Nanobody design against glycine cleavage system H protein

Target, glycine cleavage system H protein from the Cyanobacteriota/Melainabacteria group: MAKAEDYGIPEGTKFLDTHEYILFDEDSEVALVGISHYAAEQLGDIVYVELPDVGEQFEQGDTFGTIESVKAASDLYMPVSGTITAVNHILEEEPELVNDSCYTDGWMLEITVNKAKQLDDLMDGEGYIEYVEKAAV

Starting nanobody, numbered sequentially along the chain: QVQLVETGGGLVQPGGSLRLSCAASGFIFSEFSIGWARQVPGKGLEWVSRIATDGSATYQDSVKGRFTISRDNAKSTVYLQMNSLKPEDTAVYYCAKLIFEDNKLKTLWGQGTQVTVSS

Co-folded model of the target and the binder:
Amino acid sequence: MAKAEDYGIPEGTKFLDTHEYILFDEDSEVALVGISHYAAEQLGDIVYVELPDVGEQFEQGDTFGTIESVKAASDLYMPVSGTITAVNHILEEEPELVNDSCYTDGWMLEITVNKAKQLDDLMDGEGYIEYVEKAAV
Amino acid sequence: QVQLVETGGGLVQPGGSLRLSCAASGFIFSEFSIGWARQVPGKGLEWVSRIATDGSATYQDSVKGRFTISRDNAKSTVYLQMNSLKPEDTAVYYCAKLIFEDNKLKTLWGQGTQVTVSS
Repeated sequence: MAKAEDYGIPEGTKFLDTHEYILFDEDSEVALVGISHYAAEQLGDIVYVELPDVGEQFEQGDTFGTIESVKAASDLYMPVSGTITAVNHILEEEPELVNDSCYTDGWMLEITVNKAKQLDDLMDGEGYIEYVEKAAV
Repeated sequence: QVQLVETGGGLVQPGGSLRLSCAASGFIFSEFSIGWARQVPGKGLEWVSRIATDGSATYQDSVKGRFTISRDNAKSTVYLQMNSLKPEDTAVYYCAKLIFEDNKLKTLWGQGTQVTVSS
């Protein structure tokens, strides 16, 4: 059985089936949002990321932005309902951080989580690996 | 290294005021939200206030109207102005931010500053 750690997935990461991740810190009820390593690989070289403004509110499943690679463009969907507290503006100049370090330097949003129970709707790292392995077949 | 250092605590009478400071270093301060939490003796940790990168703020209901969080990005400092202090505000106050460490997301806490409200 493949483990999430073997794929570089941080402890406690949750995923949408559209490949956005959320890393939630229960102590602060704040989270980071981005896209998985698998999604970044499938997109290829990322050339542009359009992100929302600090202070905007989104519901679970809302489009929060767009991402463009040399091969494709895609919408980005909010994993849980939240309010934007920070945006990674470095991605305006260095969008390749999404390819290089998606879970760390390639983060996209910091949010306050408005409905933490919505995390139960998401896949954990092991479930996500099974999901993408089945899709690759 | 990422550091948060709280100052400004002390002993004050009910109805008094204190201003706490959180000096930050080791990260790009303007890119992160910063929060204040407090550890009340005999109780768990509770969040007090958080300030977003655009300066917008949220507050615990019990401190709304009495406490004001602010940030000075040029000085990499967050402030908590505490007015109309009550004995139940007695606690160790910590500032906090998210960090990524050891393959997981954590909260970085400062060392804390003691606030005591007593007649």

However plausible, the structures and binding effects described here were computed, not measured.

1. Arg50Lys/Asp54Phe/Asn103Leu was predicted to diminish binding greatly. In the parent sequence, here the starting nanobody, Arg50 and Asp54 of CDR2 lay against target Val30 and Val54 respectively, while Asn103 of CDR3 shared a backbone hydrogen bond with target Glu11. The variant could not be placed reliably on the target, and no single change could be blamed.

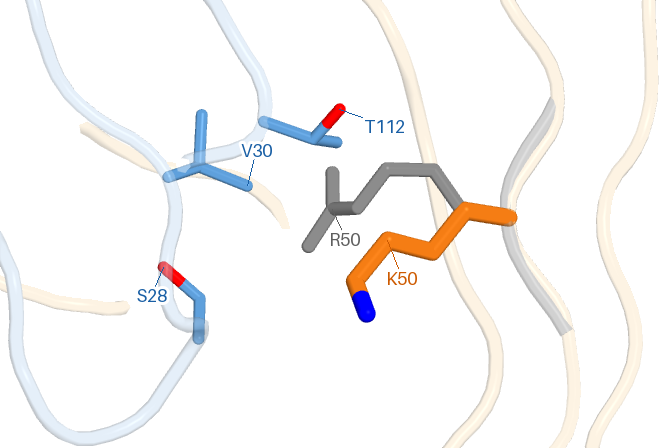
Arg50Lys laid onto the parent's pose, with the old side chain gray, the new one orange and target Ser28, Val30 and Thr112 blue. These views use one predicted model apiece and draw its polar contacts as dashes; a bond that most other predictions lack is treated as absent in the text.

2. With Ser33Thr in CDR1, the modelled interface deteriorated sharply. The serine had hydrogen-bonded to target Glu110 through both backbone and side chain, whereas the variant had no dependable binding mode. Threonine retains a hydroxyl, so its extra methyl group may have lacked room.

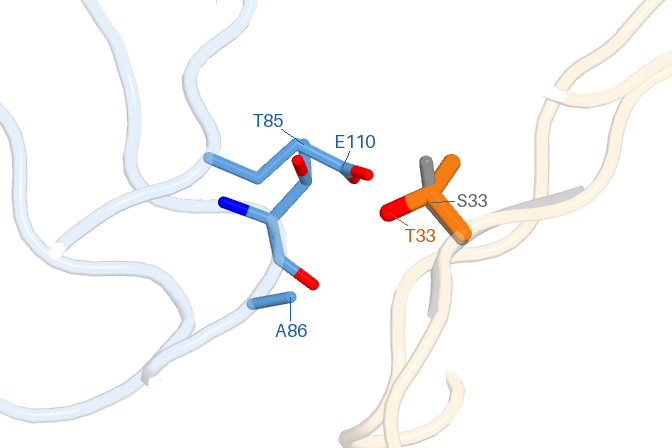
Ser33Thr laid onto the parent's pose, beside target Thr85, Ala86 and Glu110.

3. Glu31Ser, also in CDR1, was predicted to boost binding. Glutamate had rested against target Ile90, while serine only grazed target Ala86 and Trp107. Removing a charge from beside a hydrophobic side chain perhaps outweighed the lost contact. The change was carried forward into the parent sequence.

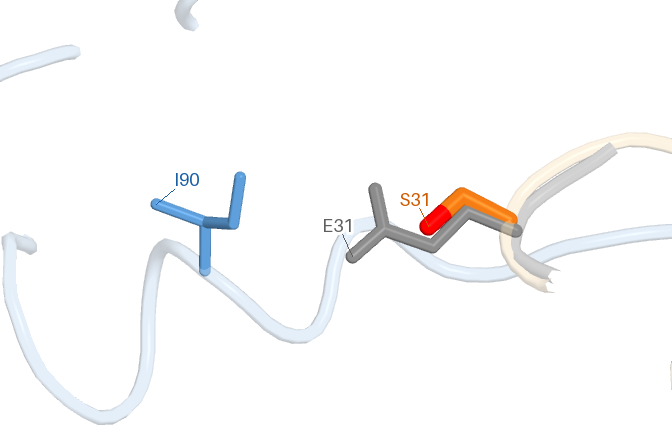
Glu31Ser and target Ile90.

4. Ala52Arg in CDR2 was far inferior by the score. Alanine had sat against target Thr85, and arginine kept that contact while also reaching target Val54. The added contact may have come at the price of crowding a long, charged side chain into a space suited to a methyl group.

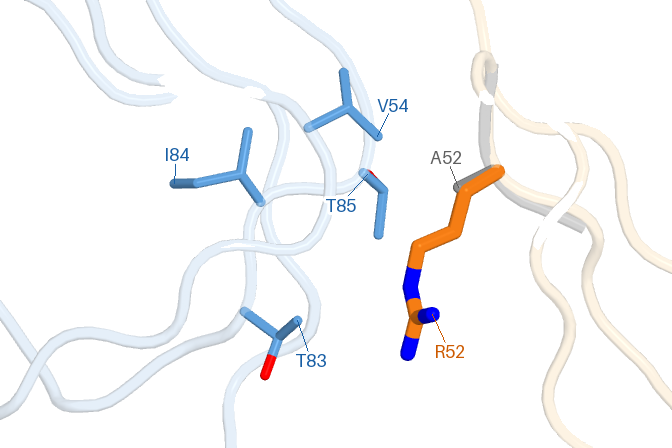
Ala52Arg with target Val54, Thr83, Ile84 and Thr85.

5. A large loss of binding was predicted for Ser33Pro. Proline, which has neither a backbone NH nor a hydroxyl, gave up the hydrogen bonds to target Glu110 and leaned on target Ala86 and Trp107. The nanobody shifted, losing the backbone bond between its Thr53 and target Thr85. New links, including a salt bridge from binder Arg50 to target Glu110 and a hydrogen bond from binder Asp54 to target His89, apparently did not compensate.

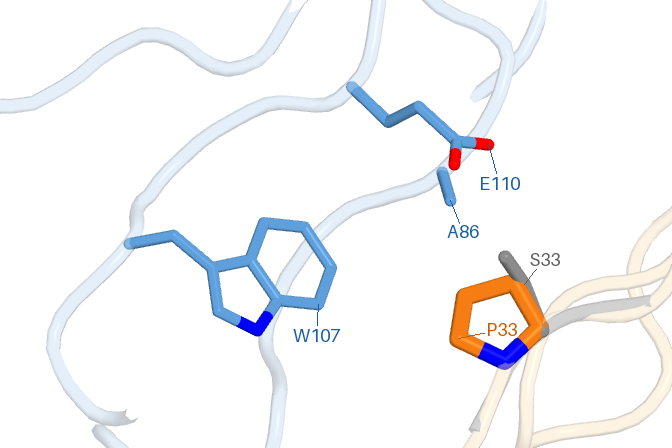
Ser33Pro near target Ala86, Trp107 and Glu110, with the old binder laid onto the new pose.

6. Asn103Lys in CDR3 was inferior by the score. Both residues made the same backbone-to-backbone hydrogen bond with target Glu11, and the added positive charge gained no salt bridge. The contacts did not explain the decline.

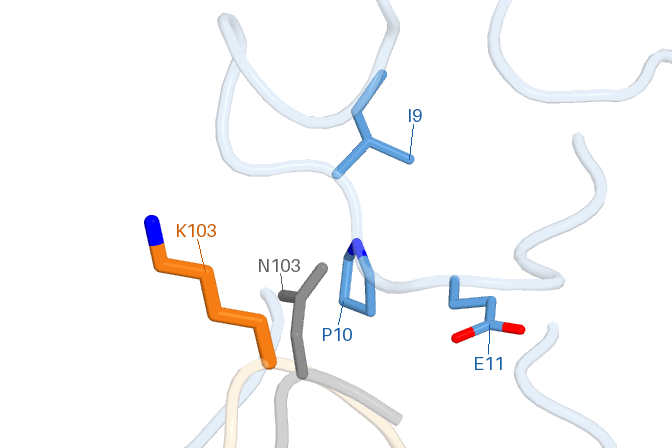
Asn103Lys beside target Ile9, Pro10 and Glu11.

7. With Thr53His in CDR2, the modelled interface improved. Threonine had hydrogen-bonded to the backbone of target Thr85 and touched target Ala86; histidine instead lay against target His89 and hydrogen-bonded to it. The nanobody moved, its Arg50 gaining a salt bridge to target Glu110 as its Ser33 lost the backbone bond to that residue. The benefit may therefore have come from the whole rearrangement. This variant became the parent sequence.

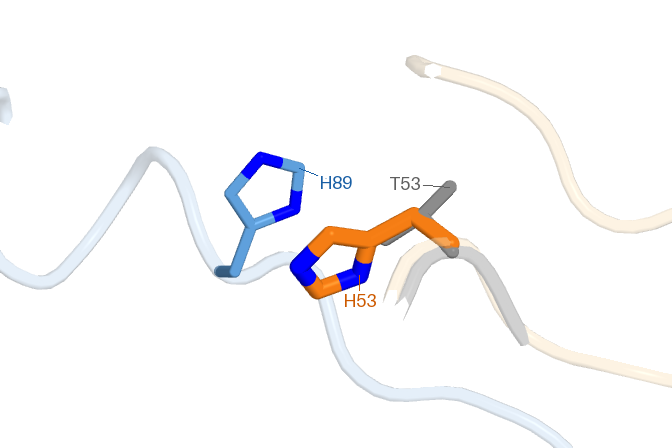
Thr53His and target His89, with the old binder laid onto the new pose.

8. Leu98Tyr in CDR3 was predicted to diminish binding severely. Leucine had nestled against target Val30, Leu32 and Glu110, all on strands, but with tyrosine no convincing complex emerged. Its larger, rigid ring probably could not fit against this surface.

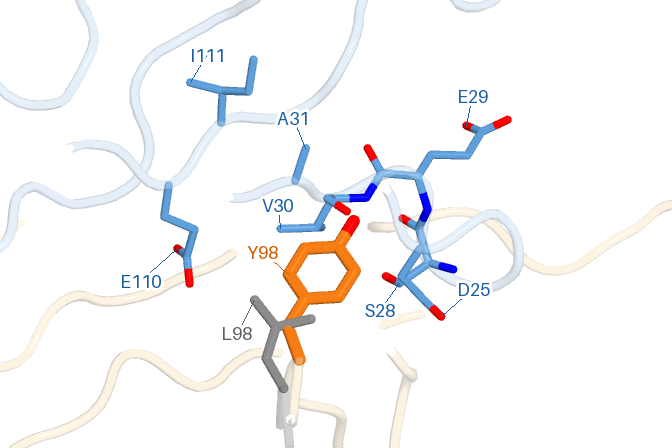
Leu98Tyr laid onto the parent's pose, among target residues including Asp25, Val30 and Glu110.

9. Thr107Asn, further along CDR3, proved much inferior by the score. Asparagine preserved the hydrogen bonds to target Asp25 and Ser28 but lost threonine's close packing against the latter. The branched shape of threonine may have mattered, although so small a difference in contacts hardly explained so large a drop.

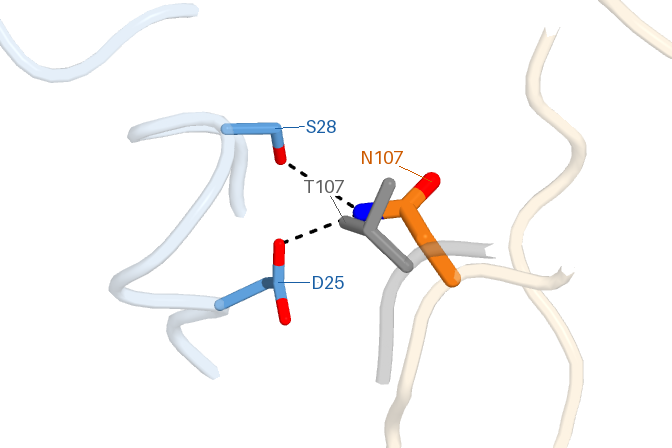
Thr107Asn with target Asp25 and Ser28.

10. Ser33Asn made the modelled interface deteriorate markedly. Asparagine still hydrogen-bonded to target Glu110, and binder Ser31 and Phe32 gained contacts with target Trp107. However, binder Arg50, Ala52 and His53 lost their packing against target Thr85, Ala86 and His89, respectively. Together with the threonine and proline results, this suggested that the site had little room for anything larger than serine.

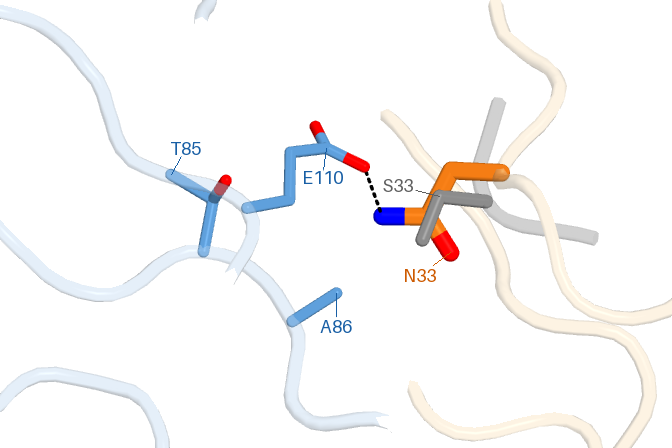
Ser33Asn beside target Thr85, Ala86 and Glu110.

11. His53Thr/Leu98Ala/Lys106Arg was superior by the score. The restored Thr53 regained its hydrogen bonds to the backbone of target Thr85. In CDR3, Ala98 kept only target Val30 of leucine's partners, and Arg106, like the lysine before it, merely brushed target Asp25. The nanobody shifted again: its Arg50 lost the salt bridge to target Glu110, its Ser33 recovered the backbone bond there, its Phe32 met target Trp107, and its framework Trp47 hydrogen-bonded to the backbone of target Asp27. A smaller residue at 98 may have let the binder settle more comfortably, but the trial isolated none of the changes. All three entered the parent sequence.

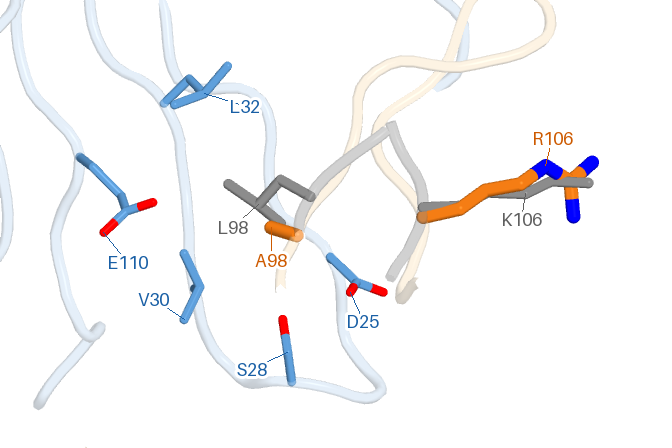
Leu98Ala and Lys106Arg with target Asp25, Ser28, Val30, Leu32 and Glu110.

12. Ser31Thr was predicted to diminish binding. Serine and threonine alike made only glancing contact with target Ala86 and Trp107, so the contacts left the cost of the extra methyl group unexplained.

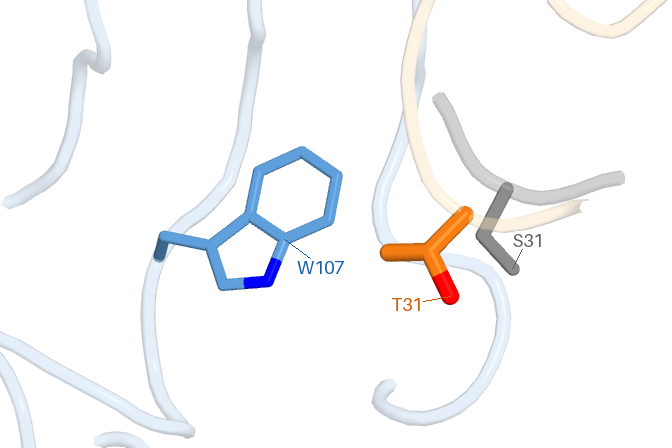
Ser31Thr and target Trp107.

13. On introducing Leu105Arg in CDR3, the modelled interface deteriorated drastically. Leucine had fitted against target Leu23, Asp25, Ala31 and Leu32, whereas the arginine variant found no reliable placement. This mostly hydrophobic patch probably could not accommodate a charged group, despite the nearby aspartate.

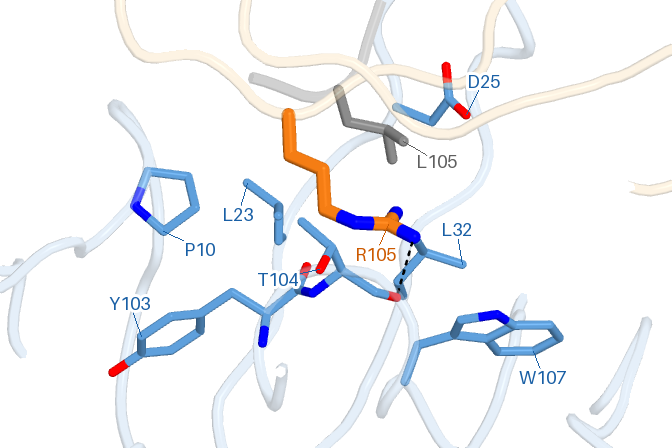
Leu105Arg among target residues including Leu23, Asp25, Leu32 and Trp107.

14. Arg50Ser was far inferior by the score. In the parent sequence, arginine formed a salt bridge with target Glu29 and a hydrogen bond to the backbone of target Ser28. Serine made no lasting contact, and the bond from binder Trp47 to target Asp27 disappeared too. Length and positive charge both seemed useful for holding this acidic stretch.

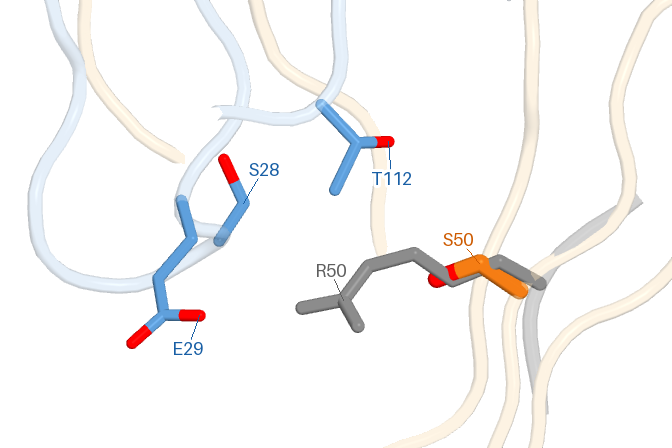
Arg50Ser with target Ser28, Glu29 and Thr112.

15. With Ala52Asn, predicted binding diminished. Like arginine earlier, asparagine retained the contact with target Thr85 and added one with target Val54. Both larger, polar replacements thus touched more of the target yet fared less well than alanine, suggesting a preference for a small, nonpolar side chain.

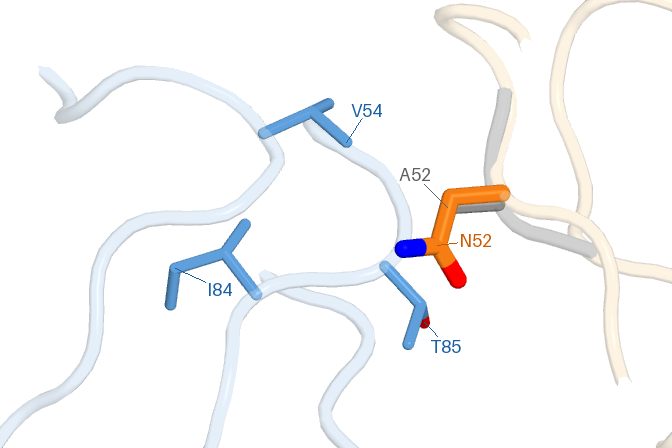
Ala52Asn beside target Val54, Ile84 and Thr85.

16. Leu105Lys was predicted to diminish binding greatly. Leucine's fit around target Leu23 and Leu32 gave way to a complex too uncertain to interpret. Lysine has a long hydrocarbon stem, but burying its charged tip would presumably be costly, as with arginine.

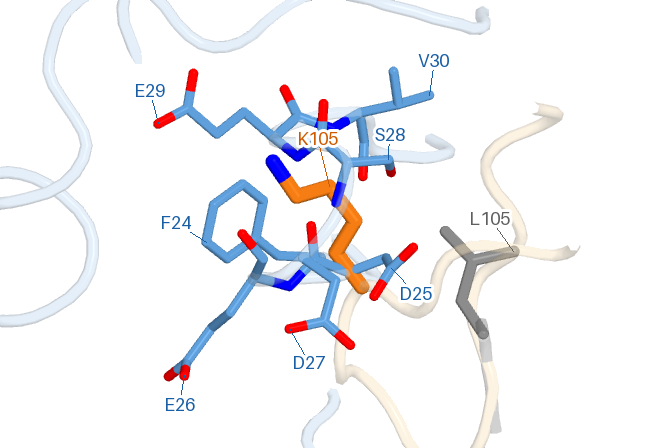
Leu105Lys laid onto the parent's pose, along target residues Phe24 to Val30.

17. Leu105His was much inferior by the score. Again, no trustworthy arrangement replaced leucine's contacts with the target strands. Histidine is largely uncharged at neutral pH, so charge alone seemed an incomplete explanation at this position; leucine's nonpolar character and shape were the likelier requirements.

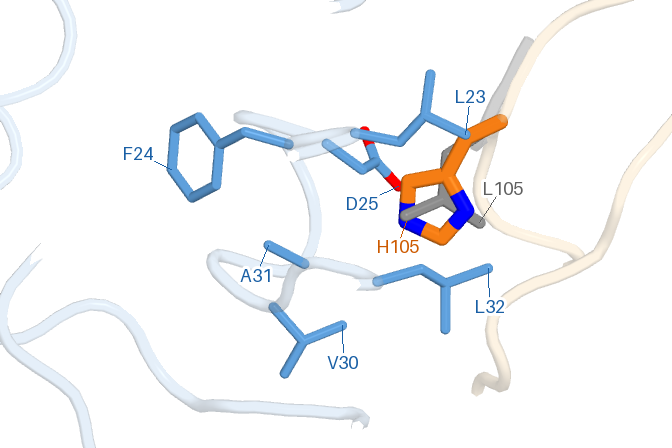
Leu105His with target Leu23, Phe24, Asp25, Val30, Ala31 and Leu32.

18. After Ala98Pro, the modelled interface deteriorated. Alanine had rested against target Val30, whereas proline only skimmed that residue and target Glu110. Its ring restricts the backbone and removes an NH, which may have disturbed the base of CDR3.

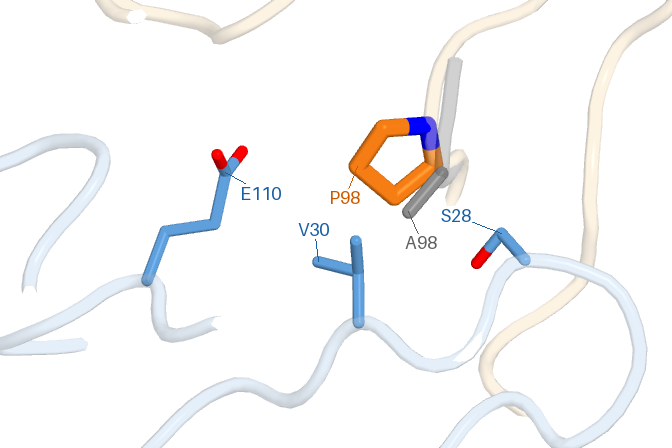
Ala98Pro near target Ser28, Val30 and Glu110.

The best design overall came from trial 11. It differed from the start by Glu31Ser/Leu98Ala/Lys106Arg, was far superior to it by the score, and had a confidently modelled interface.

Final sequence: QVQLVETGGGLVQPGGSLRLSCAASGFIFSSFSIGWARQVPGKGLEWVSRIATDGSATYQDSVKGRFTISRDNAKSTVYLQMNSLKPEDTAVYYCAKAIFEDNKLRTLWGQGTQVTVSS

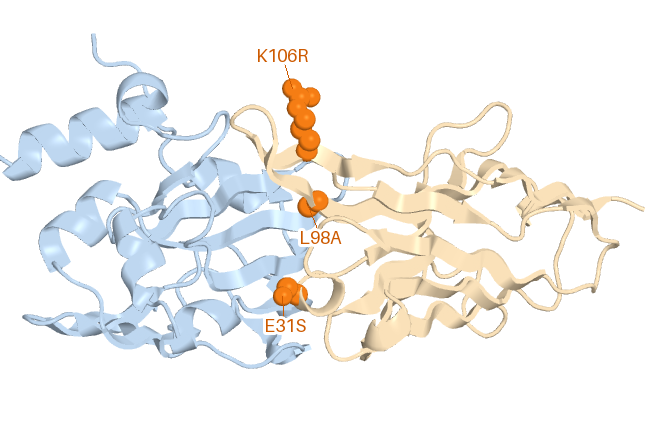
The whole final complex, with the target pale blue, the binder pale orange and the side chains that differ from the start as orange spheres.

Against this target, the predictions favored hydrophobic contact with the strands, surrounded by well-placed polar bonds. In CDR3, that meant leucine at 105 against target Leu23, Ala31 and Leu32, and threonine at 107 bonded to target Asp25. Binder Phe100, never varied, covered target Pro10, Leu23 and Thr104, while binder Asn103 and Lys104 held target Glu11. Elsewhere, the favored binder had a small serine at 33 for target Glu110 and a long, positive arginine at 50 for target Ser28 and Glu29, supported by its Trp47. At binder position 53, threonine engaged the backbone of target Thr85, although histidine offered an alternative through target His89.

Small side chains were favored at binder positions 31 (serine) and 52 (alanine). Alanine also suited 98, though its advantage over leucine was never tested alone. The predictions argued against charged or polar residues at 105, larger residues at 33 or 52, tyrosine or proline at 98, serine at 50, lysine at 103 and asparagine at 107.